# Reworking a minibinder for a Xanthomonas lipocalin-like protein

The target is a lipocalin-like domain-containing protein from Xanthomonas. The binding site spans strands, loops and helices, mixing hydrophobic patches with charged side chains.

Target sequence: MHSAQENSMMKKPPLEGVWSLISYVARSTSGEESLPFGEEPMGRLIYTPTGHVSATLCRMPRHLVASDEKSMRMDAEFHMTSDWFDAYAGIYEIDVAANQVVHRVALSSRPNMIGTDQIRYFNFENNDHLVLSTPPILSCGHELVLKLVWWRLA

Starting binder, 92 residues: SKEEYEKKLKEEAAKKLYDFIKKEFPKEKKVTYEDVKNFVEDVEDIEDVKKLIELLEEGDPELVLLYMSYLNNKNGLIFIYFPRLEEEYRKR

In silico complex, binder last:
């Protein structure tokens, strides 16, 4: 239970809830934007009152030009799952003063994420609109900030 | 040395991939050789680089795009120009 002074300084909607992904944008420091999960990404983000986080994301639409046979060949040759999901779960910790949540990843579809701390900056446009962004990350020679917009389902 | 071998292989892959992109995706003007080199450098498994070269030599842009998508996912990468390459192919 927060003190009255802390509540007056930190009155923001809680992260707790079930959230649906609306957009996923990567932006470089040079201003280039891309949509790593396509124009209609899908996702669920769940924050529990007891400190657990679960996230799943799916790229939509998938690569539409691939024939079934070419896709099956890639699956067979590379043991590539046709898994277009990113998924992880773990615990979360909030620093309200910094508008920051840390996802401490316990399990993930990407093994290299297991055991890492994933920093997100949060901002509410209203009680039902949550924006999560990352610090700059380096990928393929570009510094990128990832910005994900979520709408509350519950 | 192993390091020299892998460096040469990644350099070969980057050159081949860049040439392939310029040939097969002429509408994408922002991709530089350095962008492609950085993508290949971030591929952790050298066997994946070898397979990329094999697919580039086969010359099927759909297979190359599928494999690049796989590499992005496996290595946790965001190659920012990749969606534009996919879009250009889709419009064919």
């Amino acid at each position: 239970m927060h003190s009255a002074q802390e509540n007056s300084m930190m009155k923001k909607p809680p992260l707790e809830g079930v959230w649906s992904l609306i957009s996923y944008v990567a932006r470089s420091t040079s201003g280039e934007e891309s949509l790593p999960f396509g124009e209609e990404p899908m996702g669920r983000l769940i924050y529990t009152p007891t400190g657990h986080v679960s996230a799943t994301l799916c790229r939509m639409p998938r690569h539409l030009v691939a024939s079934d046979e070419k896709s099956m060949r890639m699956d067979a040759e590379f043991h590539m799952t046709s898994d277009w999901f990113d998924a992880y779960a773990g615990i979360y910790e909030i620093d309200v003063a910094a508008n920051q949540v840390v996802h401490r990843v316990a399990l993930s579809s990407r093994p290299n994420m297991i055991g890492t701390d994933q920093i997100r900056y949060f901002n509410f446009e209203n009680n039902d609109h949550l924006v999560l962004s990352t610090p700059p990350i380096l990928s393929c020679g570009h510094e990128l900030v990832l910005k994900l917009v979520w709408w509350r389902l519950a | 040395s192993k390091e020299e071998y892998e460096k040469k292989l990644k350099e070969e892959a980057a050159k081949k991939l860049y040439d392939f992109i310029k040939k097969e995706f002429p509408k994408e003007k922002k991709v530089t050789y350095e962008d492609v080199k950085n993508f290949v450098e971030d591929v952790e498994d050298i066997e994946d680089v070898k397979k990329l070269i094999e697919l580039l030599e086969e010359g099927d842009p759909e297979l190359v795009l599928l494999y690049m998508s796989y590499l992005n996912n496996k290595n946790g990468l965001i190659f920012i120009y990749f969606p534009r390459l996919e879009e250009e192919y889709r419009k064919r």

Every structure and binding effect here comes from prediction, and none is measured. Each step makes replacements in the template, meaning the best binder so far.

## N73->D + P83->D

In the starting binder, N73 grazes target D86 and R110, and P83 grazes target S34 and L35. The variant shows better predicted binding and becomes the template.

Binder D73 forms a salt bridge with target R59, rests on W84 and makes backbone hydrogen bonds to W84 and R110. Binder D83 meets target S34 and hydrogen-bonds to the L35 backbone. Either new anchor could explain the gain.

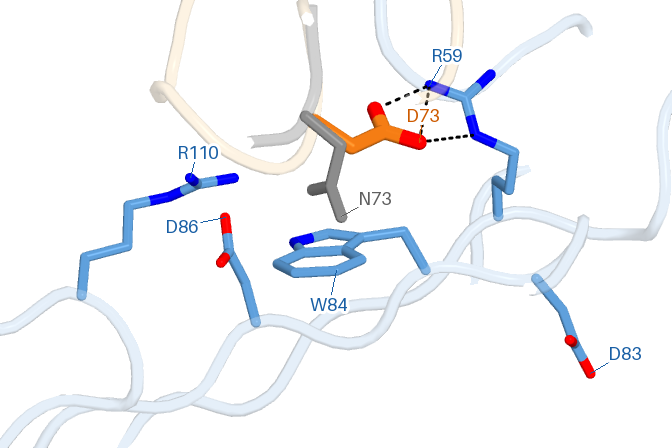
N73->D near target R59, W84 and R110, with the old side chain gray, the new one orange and target residues blue. Throughout, dashed lines are the polar contacts of just the one model drawn; the text counts only contacts that most of the models share.

## G76->D + F82->R

Binder G76 lies loosely against target R110 and S139, while F82 leans on target R62. Modelled engagement falls relative to the template.

D76 pairs with target R110, but binder D73 also switches there from R59. R82 hydrogen-bonds to the target's P36 backbone while bringing positive charge near R59. That repulsion may outweigh the new bonds.

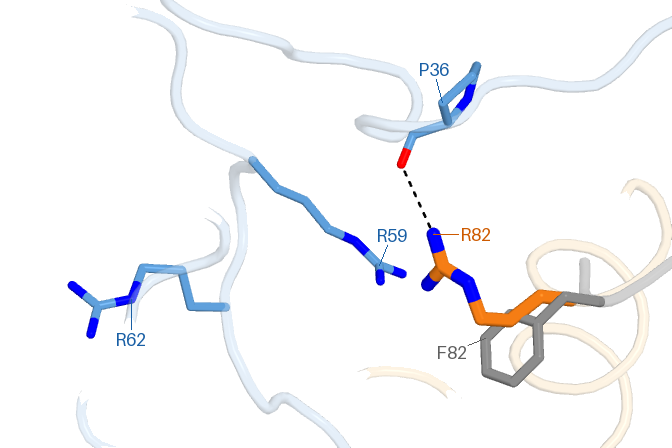
F82->R with target P36, R59 and R62.

## D60->N + S69->M

Binder D60 makes a salt bridge with target K70, and S69 just reaches target R59 and R62. Versus the template, this is predicted to be the weaker binder.

M69 settles against target R59 and W84, but neutral N60 hardly meets K70. The added packing may not repay the lost charge pair.

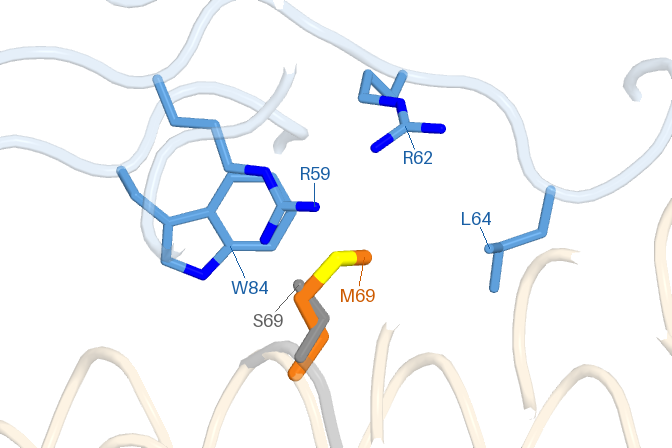
S69->M with target R59, R62, L64 and W84.

## L66->E + L77->M

Binder L66 sits against target L64 and M74, and L77 against target C140. The variant shows better computed binding, so both replacements carry forward.

E66 contacts target L64, V65 and M80, while M77 stays on C140. Binder E62 and R90 also gain contacts along the target's R62–V65 loop. A better fit to that loop is plausible, though neither replacement is tested alone.

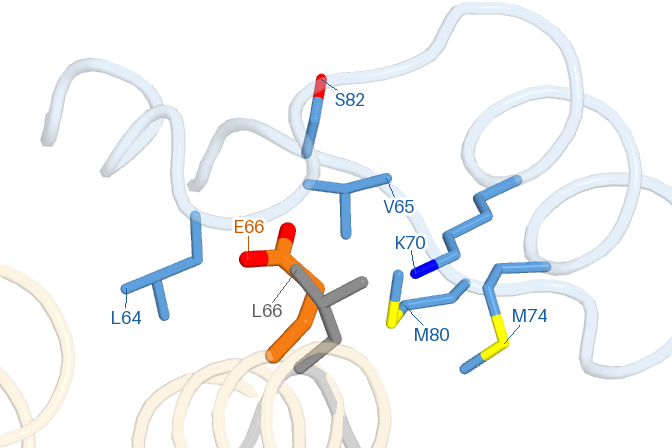
L66->E with target L64, V65, M74 and M80.

## D60->E + N75->R

Binder D60 pairs with target K70, and N75 skims target R110. Predicted engagement is reduced.

E60 preserves the salt bridge, R75 finds no stable partner, and binder E66 leaves target V65 and M80. The longer acid may shift the neighboring helix, or arginine may be unwelcome near R110.

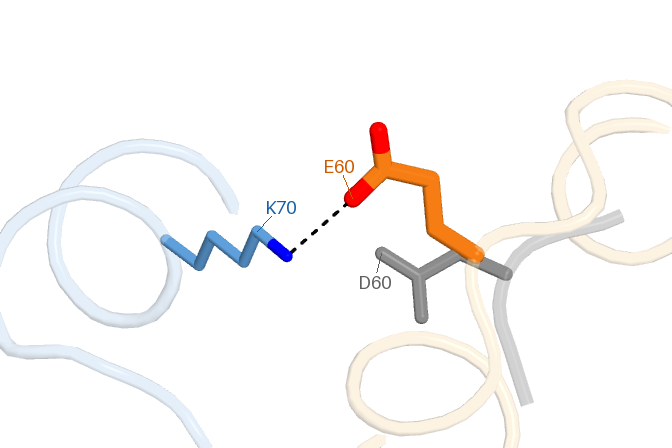
D60->E beside target K70.

## E58->L

Binder E58 forms a salt bridge with target R73. The variant is expected to bind more weakly than the template.

Leucine makes no lasting target contact, and binder E62, L63 and E66 each lose a contact. This single replacement suggests that the charge pair helps seat this part of the binder.

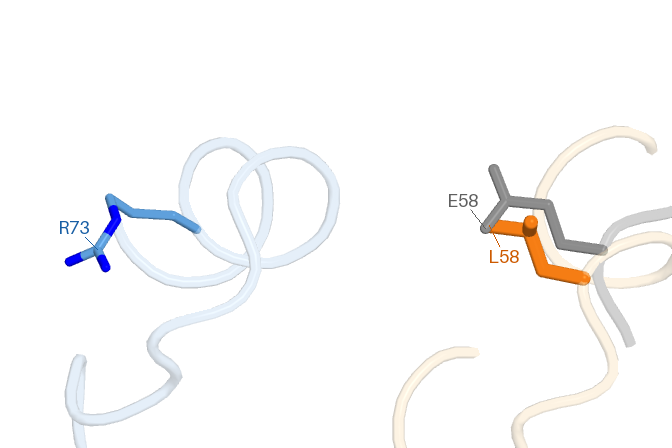
E58->L beside target R73.

## E58->Y + R90->Y

Binder E58 pairs with target R73, while R90 hydrogen-bonds to the target's R62 backbone. The variant shows poorer predicted binding.

Y90 packs against and hydrogen-bonds to target H63, but Y58 only brushes target E69. Losing the R73 salt bridge again is a likely cost.

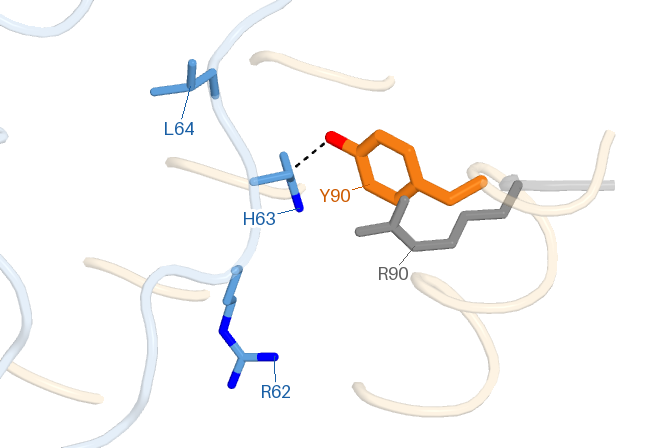
R90->Y with target R62, H63 and L64.

## D73->H + N75->Q

Binder D73 pairs with target R59 and touches W84 and R110, while N75 is marginally in contact with R110. Computed engagement drops below the template's.

H73 lies against target W84 and F85 and hydrogen-bonds to D86, while Q75 remains peripheral. These contacts apparently cannot replace the R59 salt bridge, although Q75 may share responsibility.

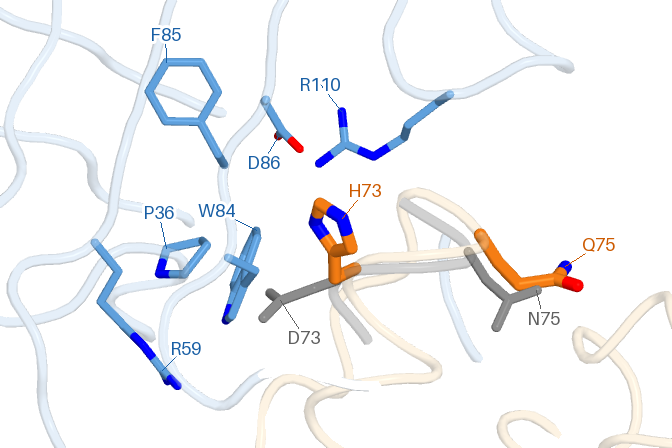
D73->H + N75->Q with target R59, W84, F85, D86 and R110.

## F82->R

Binder F82, which rests on target R62, now changes alone. Versus the template, this is predicted to be a far weaker binder.

R82 reaches the target's P36 backbone and W84, but again approaches R59, and binder D73 again loses its salt bridge there. Positive charge seems poorly suited to this arginine-rich patch.

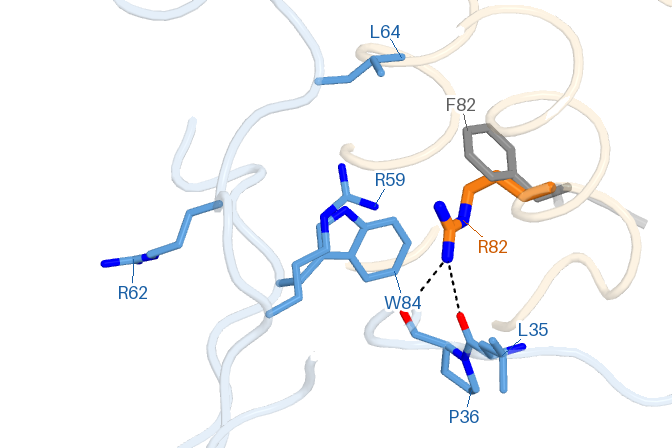
F82->R with target P36, R59, R62 and W84.

## I78->V

Binder I78 nestles among target A26, P36, L144 and L146, with a backbone hydrogen bond to S139. The variant shows essentially unchanged predicted binding, and the template keeps isoleucine.

V78 gives up A26 and L146 but retains the rest, so this hydrophobic patch seems to tolerate one carbon fewer.

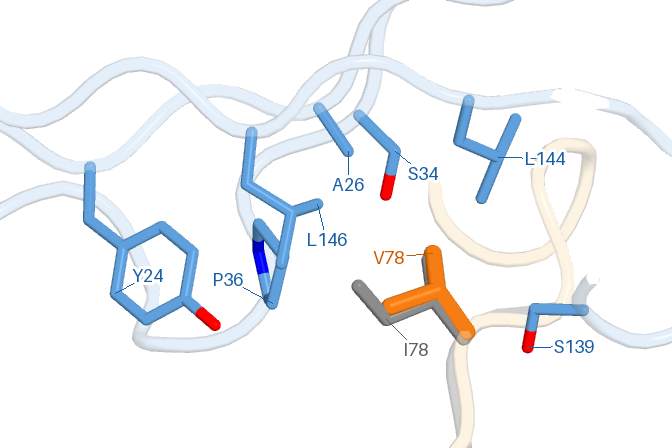
I78->V with target A26, P36, S139, L144 and L146.

## Y70->F

Binder Y70 hydrogen-bonds to the target's H79 backbone and lies against M80. Modelled engagement improves, making this the new template.

F70 packs against both target residues, while binder L63 gains target V65 and Y89 gains L64. The ring appears to matter more than the hydroxyl, whose hydrogen bond may have constrained the fit.

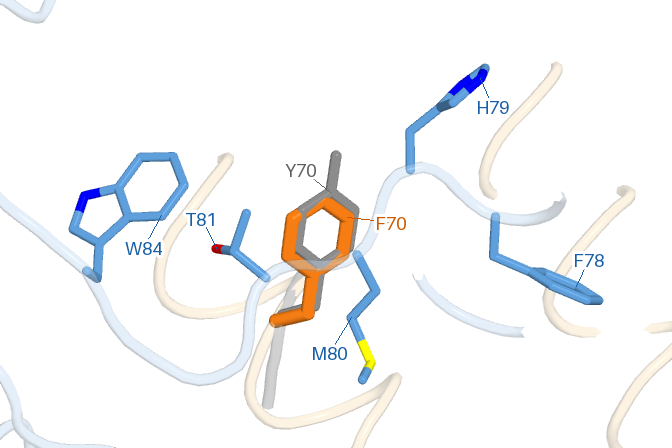
Y70->F with target F78, H79 and M80.

## L55->T + R90->Y

Binder L55 covers target M74 and F78. Binder R90 touches target L64 and bonds to the R62 backbone. The variant is expected to bind far more weakly than the template.

T55 scarcely reaches F78, and Y90 only grazes R62. Small, polar threonine probably covers the hydrophobic patch poorly, but both positions lose contacts.

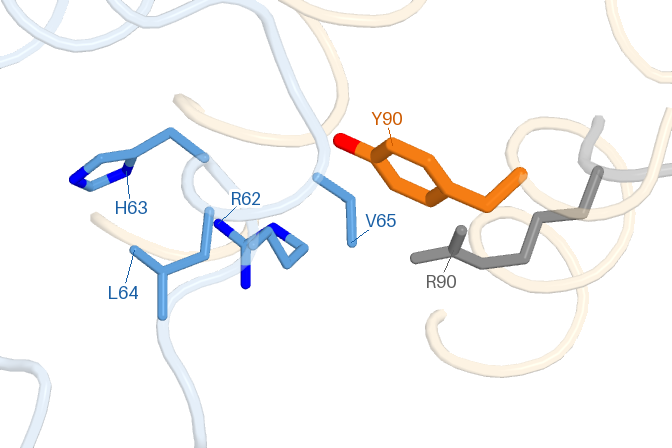
R90->Y with target R62, H63, L64 and V65.

## I80->H

Binder I80 fits among target A26, E32, E33, H142 and L144. The variant shows much poorer predicted binding.

H80 keeps most of these neighbors and adds hydrogen bonds to target S34 and the E32 backbone, but leaves A26. A flat, polar ring probably suits this spot less well than a branched hydrocarbon, despite the extra bonds.

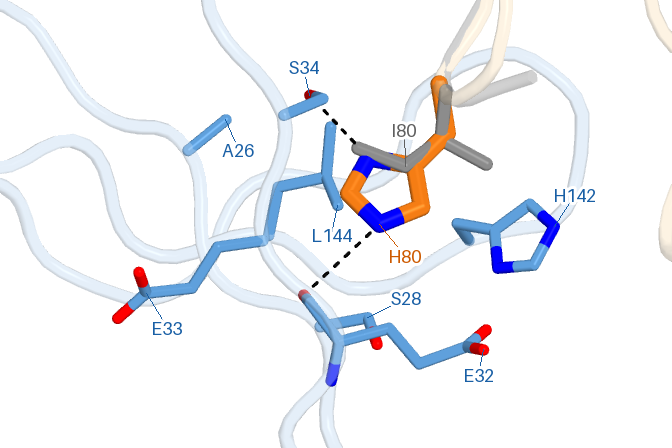
I80->H with target A26, E32, S34, H142 and L144.

## E62->Y + F70->M

Binder E62 makes a salt bridge with target K70, and binder F70 packs against target H79 and M80. Predicted engagement declines.

Y62 touches target A66 and K70 and hydrogen-bonds to S71, while M70 retains only M80. The lost charge pair, the lost ring or both could be responsible.

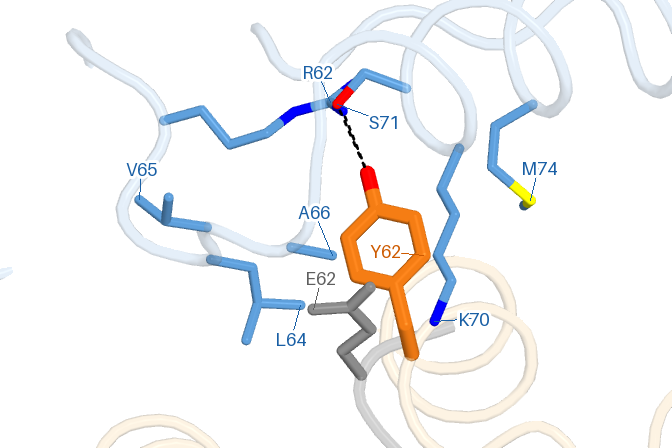
E62->Y with target A66, K70 and S71.

## D73->G + N75->Q

Binder D73 holds target R59, W84 and R110, with N75 at the edge of R110. Versus the template, this is computed to be the weaker binder.

G73 keeps only faint contacts, and Q75 still just skims R110. The missing R59 salt bridge is again a likely cause, though both replacements of D73 come with Q75.

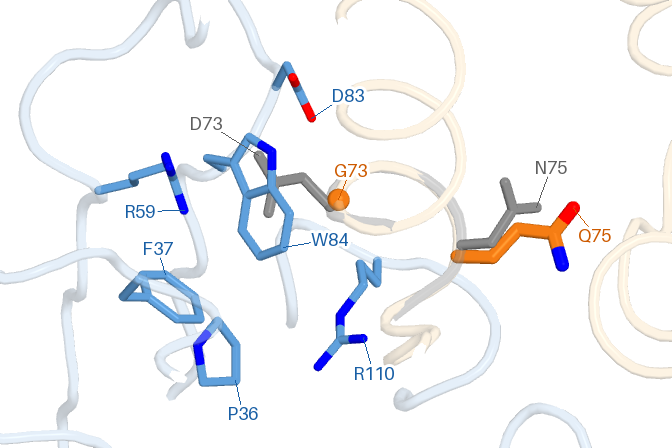
D73->G + N75->Q with target R59, W84 and R110.

## What this target wants

The best design carries L66->E + Y70->F + N73->D + L77->M + P83->D. It is predicted to bind far better than the start, with a confidently modelled interface.

Final binder: SKEEYEKKLKEEAAKKLYDFIKKEFPKEKKVTYEDVKNFVEDVEDIEDVKKLIELLEEGDPELVLEYMSFLNDKNGMIFIYFDRLEEEYRKR

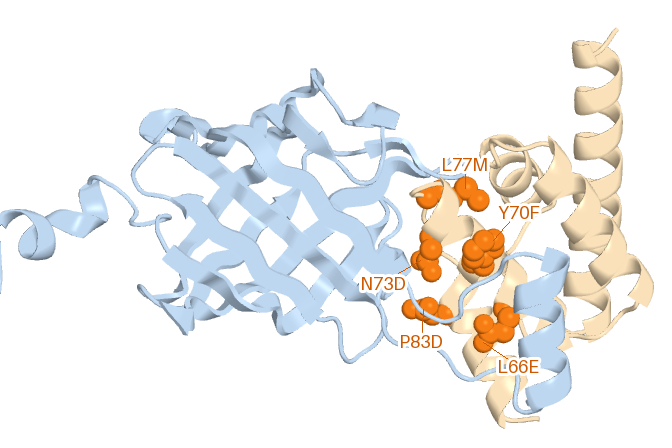
The final complex, with the target pale blue, the binder pale orange and side chains that differ from the start as orange spheres.

The predictions favor acids facing the target's basic residues: binder E58 opposite R73, D60 and E62 opposite K70, and D73 opposite R59. Of these, only E58 is tested alone.

They also favor hydrophobic side chains at binder position 55 against target M74 and F78, and at 78 and 80 against the strand bearing L144. Isoleucine or valine serves at 78, while 80 prefers isoleucine to histidine. Phenylalanine suits binder position 70, against target H79 and M80, and position 82, against R62. Binder E66, M77 and D83 belong to favorable pairs of replacements, with their individual contributions unresolved.

The changes to avoid are positive charge near target R59, removal of those salt bridges, and trading hydrophobic packing for extra hydrogen bonds.